The target is an AlpA family transcriptional regulator from Burkholderiales.

Target sequence: MNPPTQITYPAGALLRVSQICRNTKTGQPGLLPINRATWYKWIAAGRVPEGRKLGEKTTVWPIEQVLNIGHAADA

Starting nanobody, numbered sequentially rather than by an antibody scheme: QVQLQESGGGLVQAGGSLRLSCAASGTIDGIIYRGWYRQAPGKEREFVATIWSFGRTDYADSVKGRFTISRDNAKNTVYLQMNSLKPEDTAVYYCAVLINGGTVTLYWGQGTQVTVSS

Modelled complex:
Amino acid sequence: MNPPTQITYPAGALLRVSQICRNTKTGQPGLLPINRATWYKWIAAGRVPEGRKLGEKTTVWPIEQVLNIGHAADA
Amino acid sequence: QVQLQESGGGLVQAGGSLRLSCAASGTIDGIIYRGWYRQAPGKEREFVATIWSFGRTDYADSVKGRFTISRDNAKNTVYLQMNSLKPEDTAVYYCAVLINGGTVTLYWGQGTQVTVSS
């Protein structure tokens, strides 16, 4: 019925995996049309840099890295 | 700033075909990807297909070989050709566009109903 809520981020935003990838439990879309398993497979394959740890349980990626994934991933 | 309008939905018998369209208007510079999601009643919204700005396409396993995403950049339109439709494909289909215009925004259309009868 109603369209999903628009998602907006400023330049330089640091994103967690829950913001990058689709939440399979709630259906909430992430910024990219992929799930967490795919994201981590890409990291393991070297297609995406490892995230930056901000604490014991917090890993983030700058939004610019997230947006570059389509350009670099299948080169 | 960006408005998306889906069309092409409807009622079709199993085995049939439909082509969905999503026309974009407004400020459309900086497209990262365009794509389709769908949501059946009582179910989570699921990814269907994406076409990235550089032409790469990705599909959900459930639609590979049956659905094809394409684009016409002159018309600012993305398409989803749906063949060999099954009752399980019944859903509201949403167009999505990710745009980096300084701020990064994921835009959504209003949705178009696809109903596949057996």
């Amino acid at each position: 019925m109603n369209p999903p809520t628009q998602i907006t981020y400023p330049a330089g935003a640091l994103l967690r995996v829950s913001q990058i990838c689709r939440n399979t439990k709630t259906g909430q879309p992430g910024l990219l049309p992929i799930n967490r398993a795919t994201w981590y497979k890409w990291i393991a394959a070297g297609r995406v840099p490892e995230g930056r740890k901000l604490g014991e349980k917090t890993t983030v990626w700058p939004i610019e890295q997230v947006l570059n994934i389509g350009h670099a991933a299948d080169a | 700033q960006v408005q998306l309008q889906e069309s092409g939905g409807g009622l079709v018998q199993a085995g049939g075909s439909l082509r969905l369209s999503c026309a974009a208007s407004g400020t459309i510079d900086g497209i990262i990807y365009r794509g389709w999601y769908r949501q059946a009643p009582g179910k989570e919204r699921e990814f269907v297909a994406t076409i990235w700005s550089f032409g790469r396409t990705d599909y959900a396993d459930s639609v590979k070989g049956r659905f094809t995403i394409s684009r016409d950049n002159a018309k600012n339109t993305v398409y989803l050709q749906m063949n060999s439709l099954k009752p399980e494909d019944t859903a509201v289909y949403y167009c999505a566009v990710l745009i980096n215009g300084g701020t990064v925004t994921l835009y959504w259309g209003q949705g178009t109903q696809v109903t596949v009868s057996s």

Every structure and outcome here is a computer prediction, not a laboratory measurement.

Problem, round 1. The binder's T57, in CDR2, has no steady contact with the target. If we introduce T57P, should we expect the binder to improve?

Solution. No, expect no meaningful change. Proline makes no lasting contact either, which probably explains the tie. The starting design remains the incumbent, the best so far.

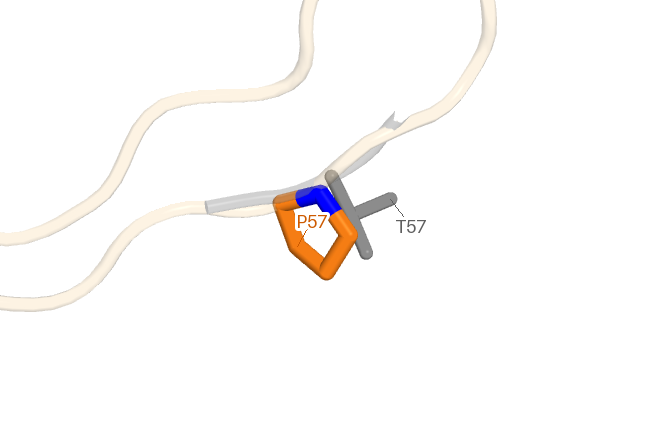
Close-up of T57P, with no target residue near enough to draw; close-ups show old side chains gray, new ones orange and target residues blue. The close-ups each come from a single predicted structure, whose polar contacts are dashed; some don't hold up in repeat predictions, and the text doesn't count them.

Problem, round 2. In CDR1, Y33 hydrogen-bonds to the target's L31 backbone and rests on its L32 and P33. In CDR3, T105 touches target Q6 and hydrogen-bonds to T8. Is a colleague right that Y33T with T105A should bind more poorly?

Solution. Yes, predicted binding is far weaker. T33 keeps only target P33, and A105 merely grazes the target. Both shorter side chains give up hydrogen bonds, so either could be responsible. The incumbent stays.

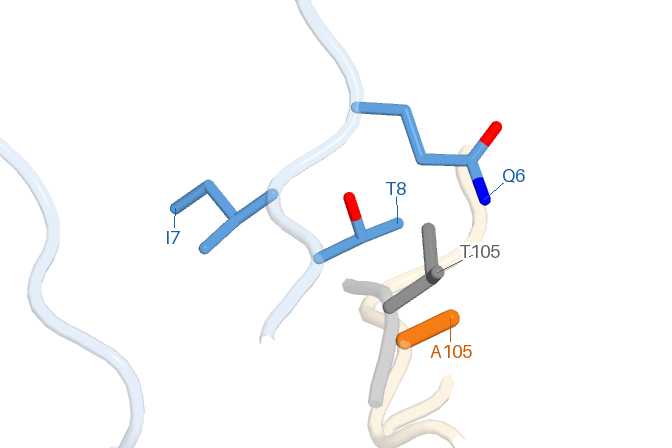
T105A beside target Q6, I7 and T8.

Problem, round 3. CDR2's F54 leans on target H71, while CDR3's G102 and T103 skim the target's stretch from T8 to A11. Is the F54D, G102K, T103V variant predicted to be a weaker or stronger partner?

Solution. Apparently neither. D54 hardly reaches H71 and K102 finds no steady partner. V103 settles against target T8, but T105 loses its hydrogen bond there. Small gains and losses may cancel, and the incumbent stays.

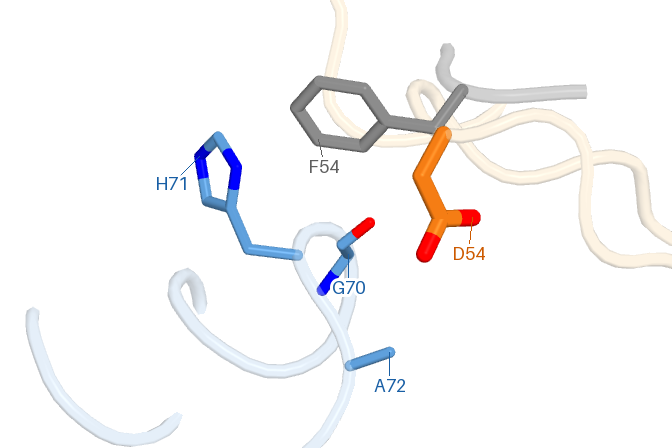
F54D with target G70, H71 and A72.

Problem, round 4. The binder's G102 only brushes target P10 and A11. True or false: G102I alone would boost predicted affinity.

Solution. True, predicted affinity goes up, and G102I joins the incumbent. I102 has no steady contact, so the effect is presumably indirect; replacing a flexible glycine may restrain CDR3. T103 now meets target T8 and framework F47 meets target R22, while framework Y37 leaves target P33.

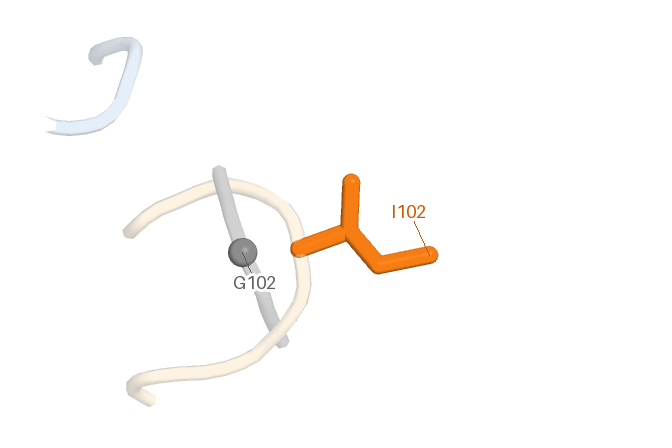
G102I, with no target residue close enough to draw.

Problem, round 5. CDR2's R56 sits near the target's like-charged R47. In CDR3, V104 and L106 form backbone hydrogen bonds with target Y9 and I7, respectively. V104 also nestles against target L31, I63 and L67, and L106 against I7. Which direction does predicted binding move with R56I, V104F and L106A?

Solution. Sharply downward, and the incumbent stays. The binder can no longer be placed reliably, so there are no new contacts to read. Phenylalanine may crowd the hydrophobic patch, or alanine may leave a gap beside it.

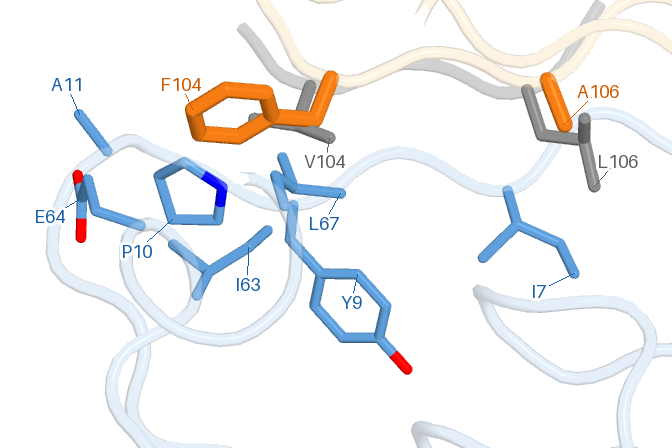
V104F and L106A with target I7, Y9, I63, L67 and their neighbors.

Problem, round 6. The binder's F54 now rests on target G70, and V104 occupies the hydrophobic patch. If we introduce F54L and V104P, should we expect improvement?

Solution. No, expect a decline; the incumbent stays. L54 contacts target D74. P104 keeps a backbone bond to target Y9 but loses L31, and L106 loses its side-chain contact with target I7. Proline may distort this stretch, though it is not tested alone.

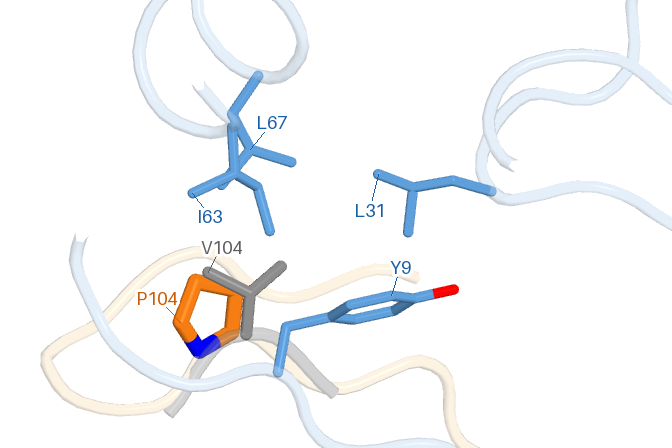
V104P with target Y9, L31, I63 and L67.

Problem, round 7. The binder's F54 touches target G70, R56 lies near target R47, and L106 pairs with target I7. My colleague expects F54E, R56F and L106V together to bind more poorly. Do you agree?

Solution. Your colleague matches the prediction, and the incumbent stays. E54 touches target G70 and H71, V106 retains its hold on I7, and F56 has no steady partner. These contacts do not explain the decline.

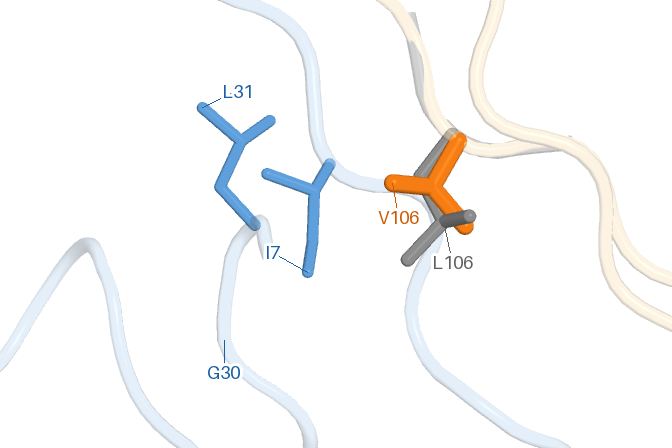
L106V with target I7, G30 and L31.

Problem, round 8. The binder's F54, T103 and L106 lie against target G70, T8 and I7, respectively. Is the F54S, T103A, L106F variant a weaker or stronger partner in the prediction?

Solution. Much weaker, it appears, so the incumbent stays. S54 and A103 scarcely reach the target. F106 keeps the backbone bond to I7 but loses the side-chain fit, and framework contacts with target M1, P4 and R22 disappear. The ring may suit this spot poorly, though the two shortened residues could also matter.

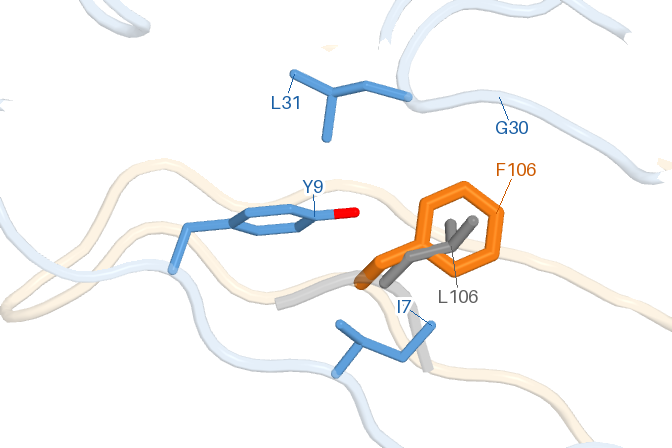
L106F with target I7, Y9, G30 and L31.

Problem, round 9. The binder's R56 is still near target R47, and CDR3's L98 touches target L31. True or false: R56K with L98M would boost predicted affinity.

Solution. True, and by a large margin; both mutations join the incumbent. K56 hydrogen-bonds to the target's A73 backbone, and M98 spans its Y9 and L31. The binder's Y33 switches its hydrogen bond to target G30, and Y37 gains target G27 and P29. Methionine's longer, flexible chain may let the binder seat differently, but this round cannot divide the credit.

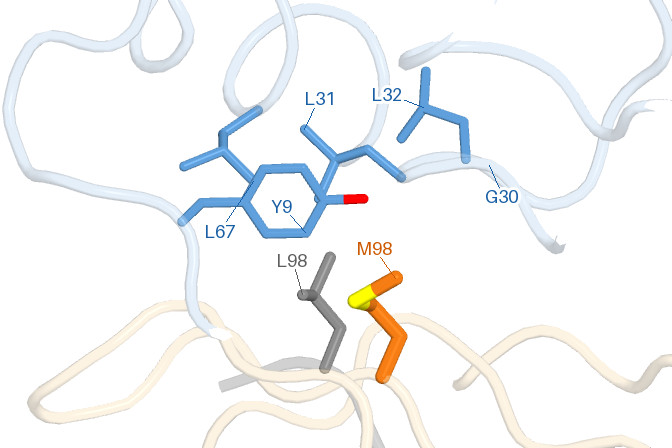
L98M with target Y9, G30, L31, L32 and L67.

Problem, round 10. The binder's F54 now lies against target D74 and hydrogen-bonds to it through the backbone. T57 has no steady partner, and T103 touches target T8. Which direction does predicted binding move with F54L, T57P and T103E?

Solution. Upward, and all three enter the incumbent. The new residues keep their predecessors' contacts. Elsewhere, V104 regains target L31 and L67 and framework Y94 meets target P3, while T105 loses its bond to T8. Better seating on the hydrophobic patch is plausible, but no single mutation can be credited.

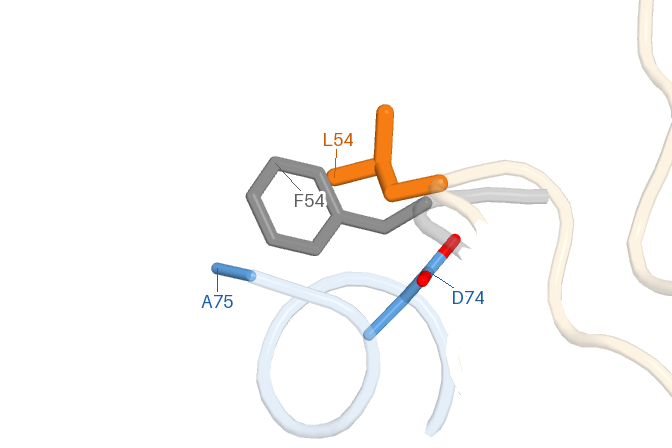
F54L beside target D74 and A75.

Problem, round 11. CDR2's W52 covers target L32, P33, G70, A73 and D74. CDR3's N100 touches target L67, and L106 meets target I7 and P29. If we introduce W52Y, N100H and L106V, should we expect improvement?

Solution. No, expect a steep decline, with no dependable binding arrangement. Tyrosine may be too small to replace tryptophan's broad surface, although the other mutations may contribute. The incumbent stays.

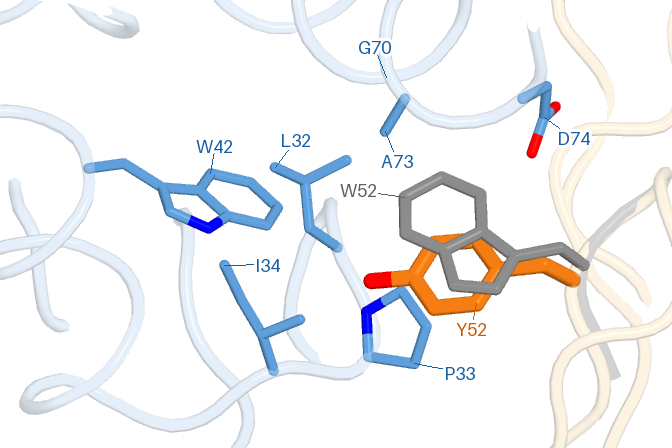
W52Y with target L32, P33, G70, A73, D74 and nearby residues.

Problem, round 12. CDR2's T50 touches target P33, while CDR3's T105 and Y107 both rest against target Q6. Is my colleague right to predict poorer binding for T50K, T105Q and Y107T?

Solution. Yes, far poorer in the prediction, which leaves the binder's position uncertain. A long, charged lysine against proline could be costly, as could losing the aromatic ring beside Q6. The incumbent stays.

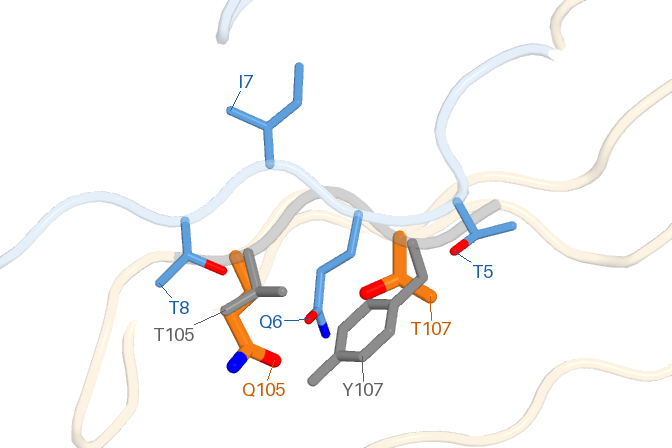
T105Q and Y107T with target T5, Q6, I7 and T8.

Problem, round 13. The binder's M98 bridges target Y9 and L31. Is the M98L variant predicted to be a weaker or stronger partner?

Solution. Much weaker, it appears, so methionine stays. Leucine keeps only L31. Y33's hydrogen bond returns to target L31, and framework R45 loses its bonds to the target's G27 backbone. This isolated reversal suggests that position 98 influences how the whole binder sits, and that L98M mattered in round 9.

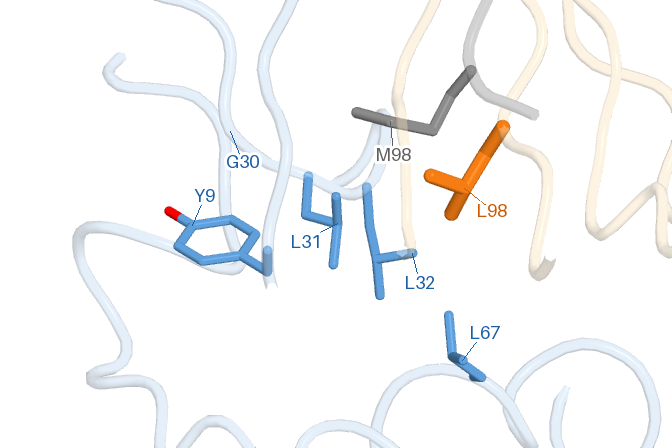
M98L with target Y9, G30, L31, L32 and L67.

Problem, round 14. The binder's E103 touches target T8, and Y107 touches target Q6. True or false: E103D with Y107R would boost predicted affinity.

Solution. False; predicted affinity drops steeply, and the incumbent stays. D103 still meets T8, but R107 hardly reaches Q6, and R45 again loses target G27. Losing tyrosine's flat surface is a plausible cause, though it is not isolated.

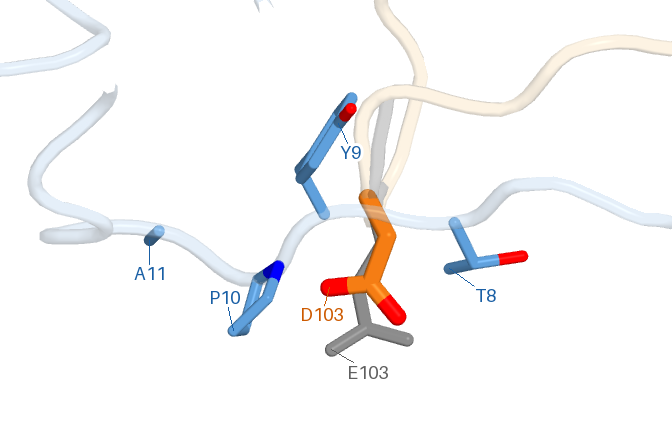
E103D with target T8, Y9, P10 and A11.

Problem, round 15. CDR1's I32 only skims the target, L54 holds target D74, and V104 contacts target Y9, L31, I63 and L67. Which direction does predicted binding move with I32R, L54F and V104T?

Solution. Far downward; the incumbent stays. R32 hydrogen-bonds to the target's G70 backbone and touches H71, and F54 keeps D74. T104 loses I63 and L67, while M98 loses target Y9. Threonine resembles valine in shape, but its hydroxyl probably suits this hydrophobic patch poorly. The other mutations may share the blame.

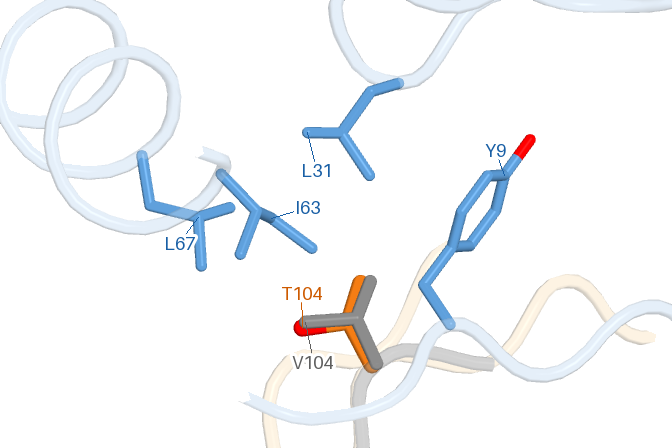
V104T with target Y9, L31, I63 and L67.

Problem, round 16. The binder's M98 lies against target Y9 and L31. If we introduce M98Y, should we expect improvement?

Solution. No, expect no meaningful change; the incumbent stays. Tyrosine touches target G30 and L31, and I32 gains target L67, while V104 loses several contacts. Touching Y9 from position 98 thus seems dispensable. Reach beyond leucine's may be what methionine and tyrosine share.

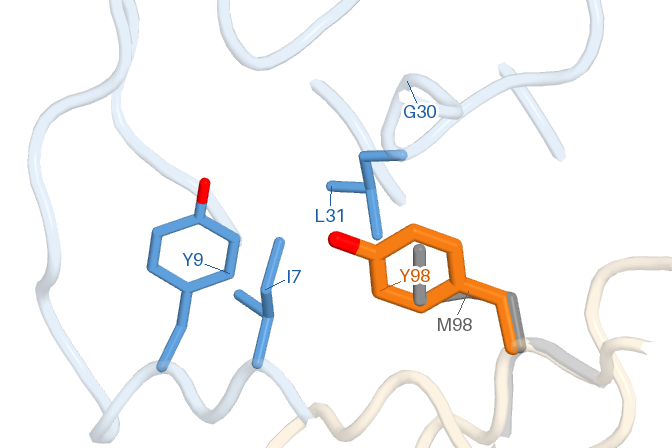
M98Y with target I7, Y9, G30 and L31.

Problem, round 17. CDR2's S53 just brushes target D74. My colleague thinks S53Y should bind more poorly. What is your opinion?

Solution. No, predicted binding is comparable, and the incumbent stays. Tyrosine also only grazes D74, suggesting that the added bulk finds little to engage.

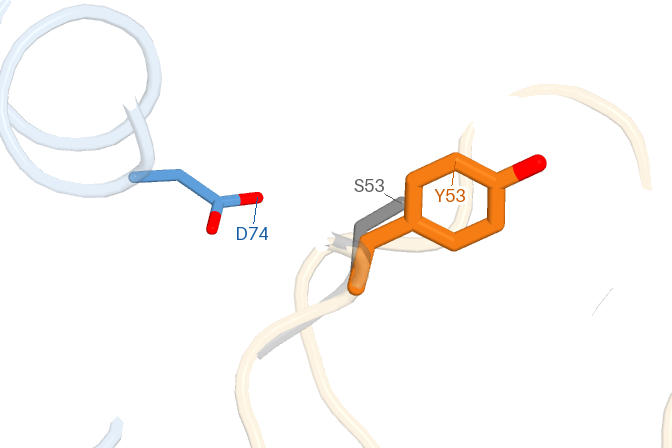
S53Y beside target D74.

The best design is the incumbent from round 10, carrying F54L, R56K, T57P, L98M, G102I and T103E. It is predicted to bind far better than the start, with a confidently modelled interface.

Final sequence: QVQLQESGGGLVQAGGSLRLSCAASGTIDGIIYRGWYRQAPGKEREFVATIWSLGKPDYADSVKGRFTISRDNAKNTVYLQMNSLKPEDTAVYYCAVMINGIEVTLYWGQGTQVTVSS

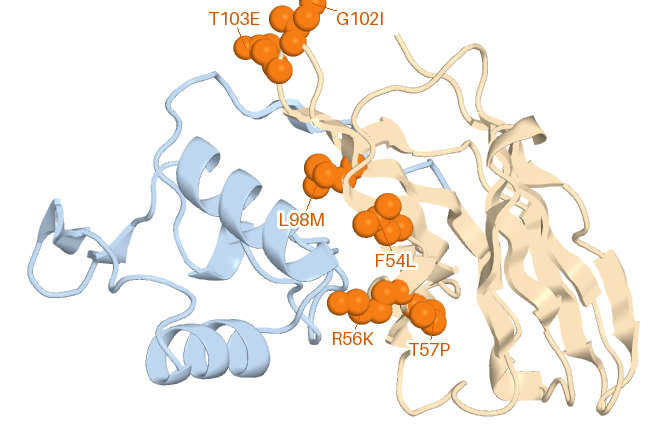
The final complex, with the target pale blue, the binder pale orange and side chains that differ from the start as orange spheres.

The predictions favor a CDR3 whose backbone pairs with target I7 and Y9. They favor compact, nonpolar V104 against target L31, I63 and L67, with L106 against I7 and P29. Position 98 does best with a long side chain, methionine or tyrosine, and position 102 prefers isoleucine to glycine despite making no steady contact.

Around this core, the favored design keeps aromatic Y33 and W52 over target L32 and P33, small T50 beside P33, and Y107 against target Q6. K56 bonds to the target's A73 backbone and D58 forms a salt bridge with its R22. The framework takes part too: R45 holds target G27 and Q28, while Y37, Y94 and W108 meet the target's proline-containing loops. Positions 53, 54 and 57 appear more forgiving.

The clearest thing to avoid is leucine at 98. The predictions also discourage bulky, polar or proline replacements at 104, resizing L106, and replacing the aromatics at 33, 52 and 107, although those warnings all come from mutations made in combination.